The target is the DUF3718 domain-containing protein from Ferrimonas aestuarii.

Target sequence: MECDVMKSIVPCLALLASAPLAQAANFFISDSTHESKICLAAASGTPIQFDRAIRHSPMNFRTVAKHLQCNQTPVADFAKQFSQYPDIVVRLEPYQTGASAAASDASEILITASLR

Starting minibinder: QISERLRRFLRDFAHDAGPDPARAESLFEEAVEIVRRNGRGERARARLARLFSKVMPPEDRDIIRDMLRRYL

In silico complex, binder last:
Amino acid sequence: MECDVMKSIVPCLALLASAPLAQAANFFISDSTHESKICLAAASGTPIQFDRAIRHSPMNFRTVAKHLQCNQTPVADFAKQFSQYPDIVVRLEPYQTGASAAASDASEILITASLR
Amino acid sequence: QISERLRRFLRDFAHDAGPDPARAESLFEEAVEIVRRNGRGERARARLARLFSKVMPPEDRDIIRDMLRRYL
């Protein structure tokens, strides 16, 4: 009579083992330069915030995509590592070098931007 | 039908433009209705541009136009 109740308990307990913080890192910029703000938006911003950061800078998209580095990583590879927005990554993808570091274990990430 | 990509864009845009979370959700609902009634294309873009221009700074009008063209 009560067979279905016992089966449902096991699945509910398995959900308690889910990964707690698989996604959110907190990003901090080392300064308030346009380069640092663009790096921040590439990692943690929306597509609108990313576009706004570039447009509010003296740089154009091509200069950013080709020459901006975030933590010594090209911005395209930095965005691929951290961005939750495929549209940002796809837009930068042609400039990607494939040399991204797999350092997403940190919960707090300081951003140091350089234009090269 | 409105894809999840377009829905996410409209929500993010409304929250970037809106003065507070509750009013941003109202703005998002209005944006979704514009797309539902007008489909995708120039008519919806024009109506959405007018909607978002009411709450965004004038210097952001080019961003509004370009992002709407990219997503609609």

All structures and outcomes here were predicted by a model, and none has been tested experimentally.

The first step was R45→A, in the binder's third helix, where the arginine had no lasting contact with the target. The edit probably left the binder binding less tightly, according to the prediction. The model could no longer place the binder reliably, which the contacts did not explain. The starting design remained the parent sequence, meaning the best so far and the base for the next edit.

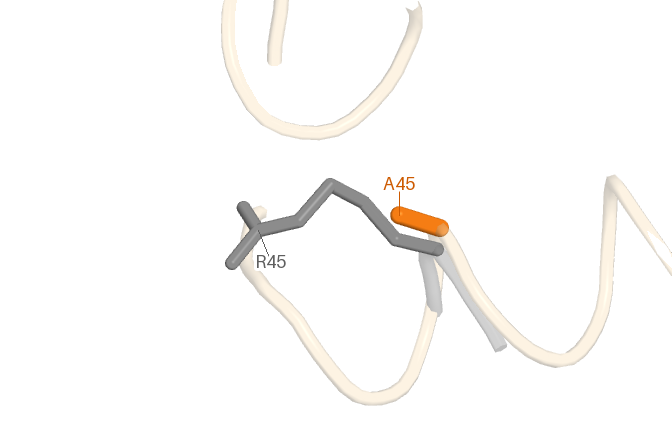
R45→A laid onto the parent's pose, with the old side chain gray and the new one orange; target residues are blue in close-ups, but none is near enough here. Dashes in these pictures mark polar contacts in a single prediction; the text follows the consensus of the predictions, so the two can differ.

Next came G18→L, at a binder loop glycine with no regular partner on the target. Our model suggested that this greatly enhanced recognition of the target. L18 made no steady contact either, but the binder's nearby D16 traded its hydrogen bonds to target T46 and Q49 for a salt bridge with R52. Replacing a flexible glycine may have restricted the loop and redirected D16. This variant became the parent sequence.

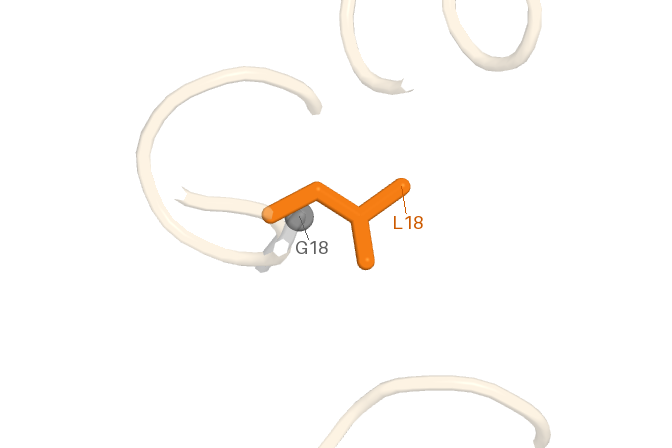
G18→L, with no target residue near enough to draw.

M67→L changed a methionine in the binder's fourth helix that rested against target P47, I48 and D51. For this variant, the predicted strength of binding shrank sharply. L67 still reached I48 and D51 but missed P47, while binder D16 regained its hydrogen bond to target Q49. Leucine is shorter and branched, so it may have been unable to follow this surface as flexible methionine did. The edit was dropped.

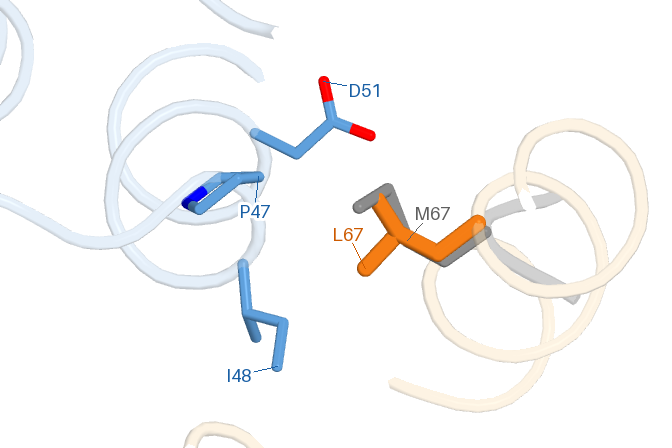
M67→L beside target P47, I48 and D51.

D62→E lengthened an acidic binder residue in the fourth helix that only grazed target R55. With this edit, the binder ended up binding about as well as before in the model. E62 formed a salt bridge with R55, but an exposed charge pair may gain little once the cost of displacing water and fixing a longer side chain is paid. The parent sequence kept D62.

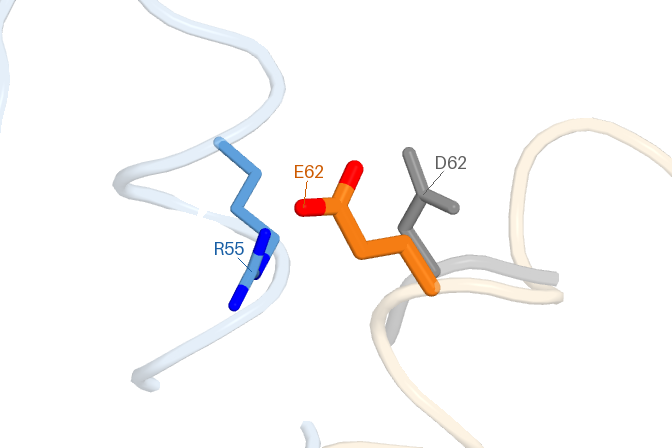
D62→E with target R55.

In the binder's first helix, D12→S replaced an aspartate that lay against target T46 and Y85 and hydrogen-bonded to Y85. The prediction was that this probably left the binder holding the target far less tightly. No dependable binding arrangement emerged. Serine can form hydrogen bonds, but it likely lacked the reach or charge that the carboxylate supplied, and it was not carried forward.

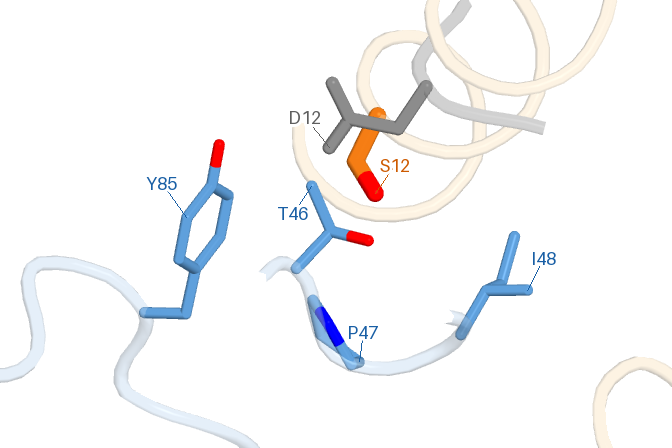
D12→S among target T46, P47, I48 and Y85.

The following step, D12→R, put a long, positive side chain in the same spot beside target T46 and Y85. Our model suggested that this severely hindered recognition, and the binder's position was again uncertain. Since a smaller and a larger replacement both did badly, the site seemed to call for a compact acid that could accept the tyrosine's hydrogen bond. D12 stayed.

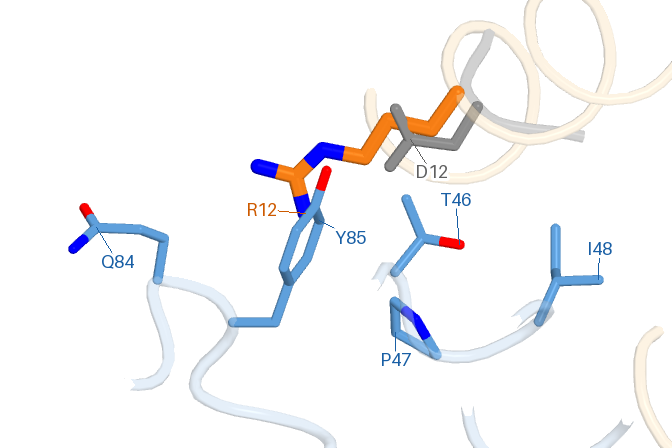
D12→R laid onto the parent's pose, with target T46, P47, I48, Q84 and Y85.

F13→Y added a hydroxyl to a ring in the binder's first helix that touched target I48. For the tyrosine variant, the computed strength of binding fell. Y13 still met I48, and binder D16 and I63 now touched it too, but binder F9 lost its contact there. The larger, more polar ring may have disturbed the hydrophobic packing around I48, and the edit was set aside.

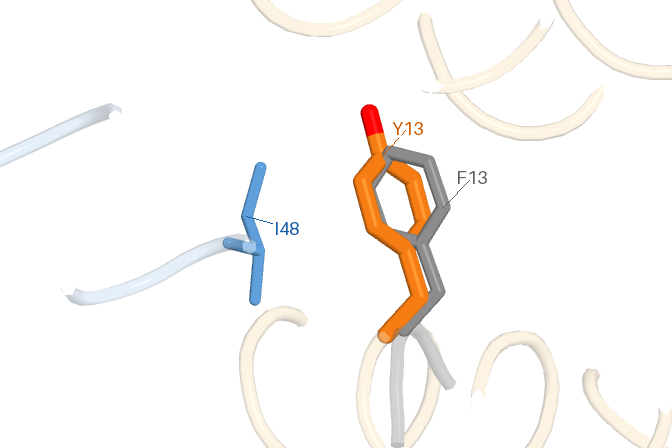
F13→Y next to target I48.

D66→H removed a binder aspartate in the fourth helix that formed a salt bridge with target R55. As for predicted binding, the binder ended up much worse off. The model found no convincing way to dock it. Histidine is mostly uncharged at neutral pH, so it presumably could not stand in as the arginine's partner. The parent sequence was unchanged.

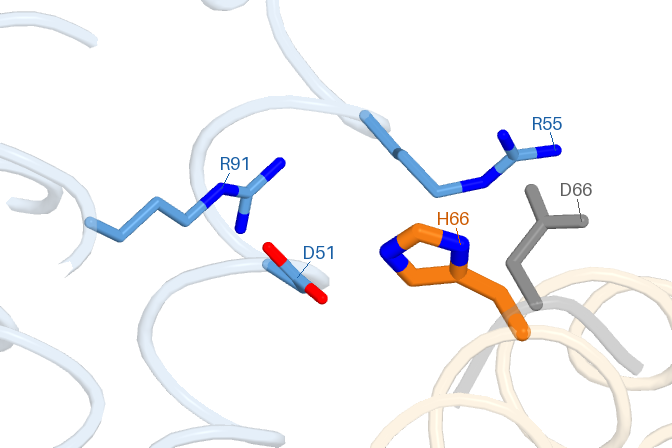
D66→H with target D51, R55 and R91.

R8→S shortened an arginine in the binder's first helix that hydrogen-bonded to the backbone of target Q84 and leaned on Y85. Going by the model, this probably left binding far weaker. The complex was too uncertain to show new contacts, but serine was likely too short to make either of the old ones. R8 was retained.

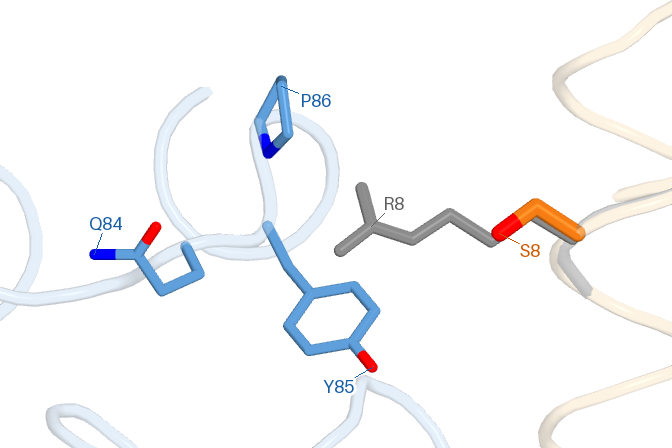
R8→S laid onto the parent's pose, near target Q84, Y85 and P86.

I63→V trimmed one carbon from a residue in the binder's fourth helix that sat against target R52 and R55. Our model suggested that the edit hindered recognition of the target. V63 still touched both arginines, and the binder added hydrogen bonds from D16 to target Q49 and from D60 to target H56, plus packing between its D66 and target R55. Those contacts did not explain the decline, though valine may have covered the arginines' nonpolar stems less fully. The parent sequence kept isoleucine.

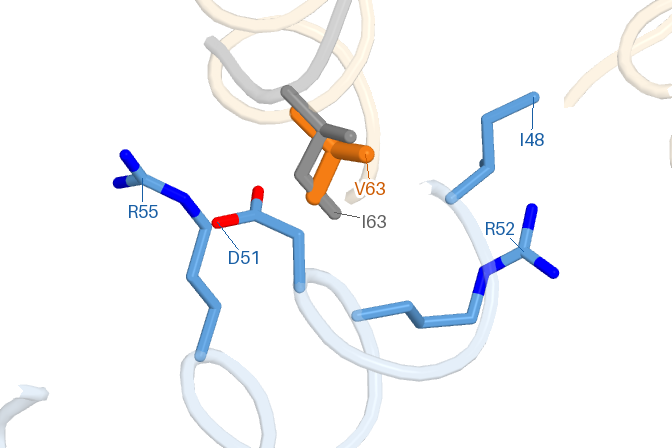
I63→V among target I48, D51, R52 and R55.

D60→P replaced another aspartate in the binder's fourth helix, this one paired with target R52. For the proline variant, the expected strength of binding dropped steeply, and no trustworthy placement was found. Proline removed the charge and also constrained the backbone, so either effect could have been responsible. It was discarded.

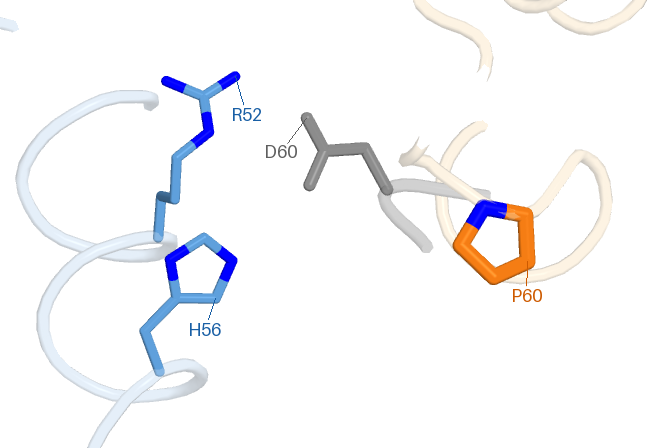
D60→P laid onto the parent's pose, with target R52 and H56.

D66→Y returned to the binder aspartate that bridged to target R55. With tyrosine there, the binder ended up binding far worse in the prediction, without a well-defined position on the target. An aromatic ring can stack on arginine, but neither tyrosine nor histidine worked here, which pointed to a need for negative charge, small size or both. D66 remained.

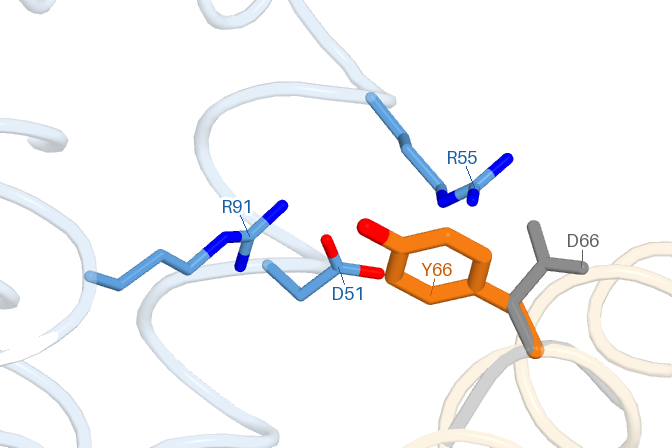
D66→Y laid onto the parent's pose, with target D51, R55 and R91.

R5→K swapped one positive residue for another in the binder's first helix, where the arginine made a salt bridge with target D87. This probably left the modelled binder attached much less tightly. Its location on the target became unclear, so charge alone was apparently not enough. Arginine's longer reach and flat, forked tip may have suited the carboxylate better, and the edit was not kept.

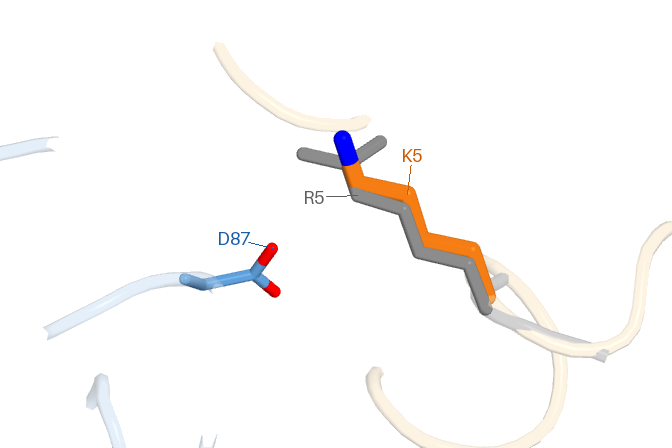
R5→K beside target D87.

A49→F put a large aromatic group in the binder's third helix, where alanine had no consistent target contact. Our model suggested that it enhanced recognition of the target. F49 had no steady contact either, so the interface offered no direct explanation. Better packing within the binder was one possibility. The parent sequence now carried both G18→L and A49→F.

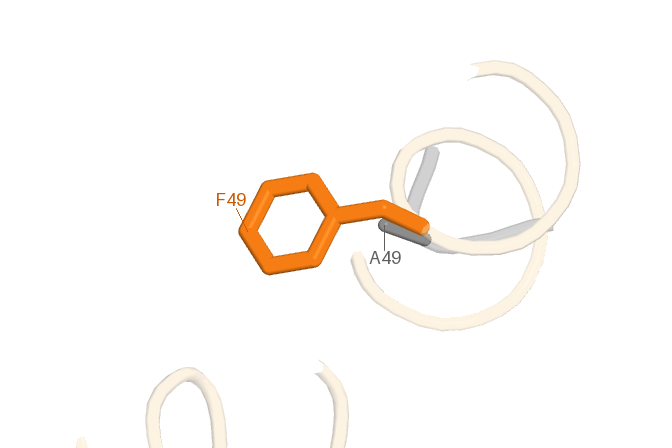
A49→F, with no target residue close enough to show.

Y71→V replaced a tyrosine in the binder's fourth helix that both touched and hydrogen-bonded to target D87. For this variant, the predicted strength of binding shrank greatly. V71 made no lasting target contact, and binder R8, F9 and D12 lost their packing against target Y85, I48 and T46, respectively. Binder D16 picked up contacts with target T46 and I48, including a hydrogen bond to T46. These scattered changes suggested that the tyrosine had helped orient the whole binder. Y71 was kept.

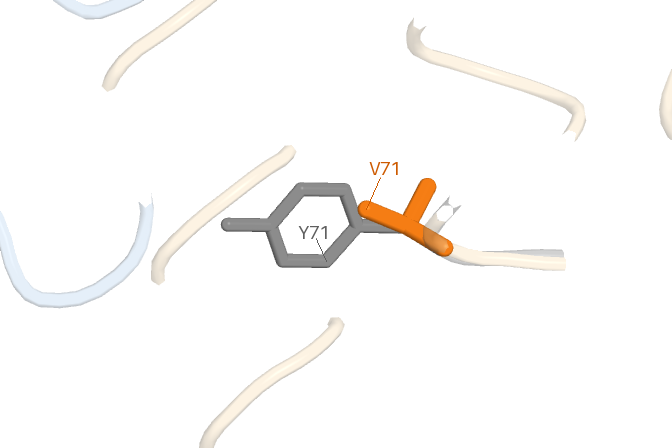
Y71→V, with the old binder laid onto the new pose and no target residue near enough to draw.

F13→L revisited the binder phenylalanine that rested on target I48. As for this edit, the binder ended up binding better in the model. L13 kept the contact with I48, and no new partner accounted for the gain. Taken with the tyrosine result, this suggested that a smaller, fully nonpolar side chain fitted more comfortably there. The edit was carried forward.

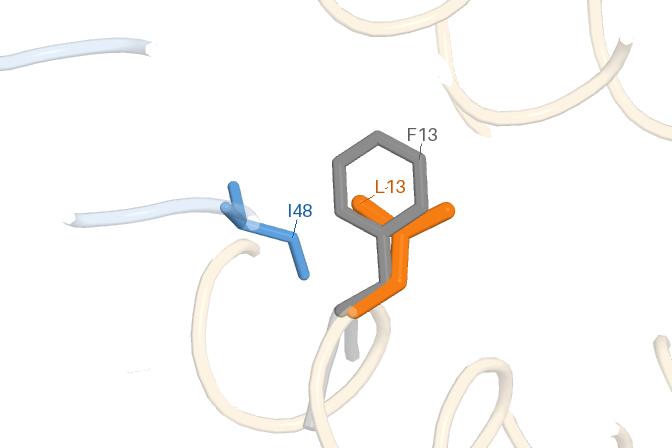
F13→L against target I48.

The best design overall combined G18→L, A49→F and F13→L. It was predicted to bind far better than the starting design, and its interface was modelled with confidence.

Final sequence: QISERLRRFLRDLAHDALPDPARAESLFEEAVEIVRRNGRGERARARLFRLFSKVMPPEDRDIIRDMLRRYL

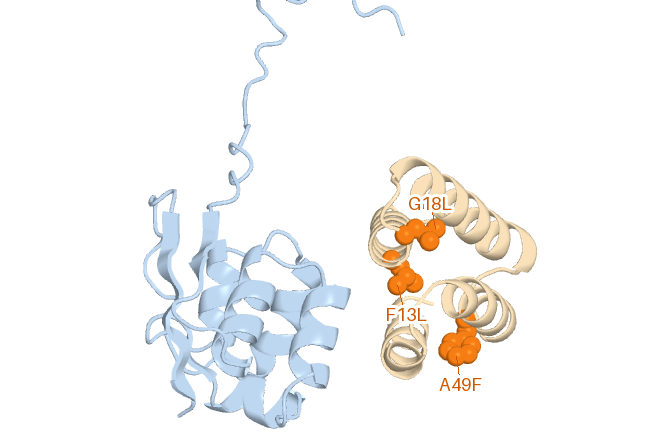
The final complex, with the target pale blue, the binder pale orange and the side chains changed by F13→L, G18→L and A49→F as orange spheres.

Overall, the predictions favored a binder that surrounded target I48 with nonpolar side chains and matched the polar residues nearby. Binder F9, L13 and M67 formed that patch, with leucine preferred to the aromatic rings tried at 13 and methionine preferred to leucine at 67. Binder I63 lay against target R52 and R55. Along target Q84, Y85 and D87, the model favored binder arginines at 5 and 8, aspartate at 12 and tyrosine at 71.

Target R52 and R55 were best served by acids. In the final model, binder D16 and D60 paired with R52, and binder D62 with R55. Binder D66 no longer showed its bridge there, although both earlier replacements had been costly. Binder R70 paired with target D51 but also sat near the like-charged R91, and it was never varied. Away from direct contact, the predictions favored leucine at binder position 18, phenylalanine at 49 and keeping R45. They argued against removing the tested interface acids, shortening R8 or Y71, and assuming that conservative edits such as R5→K, I63→V or M67→L would be harmless.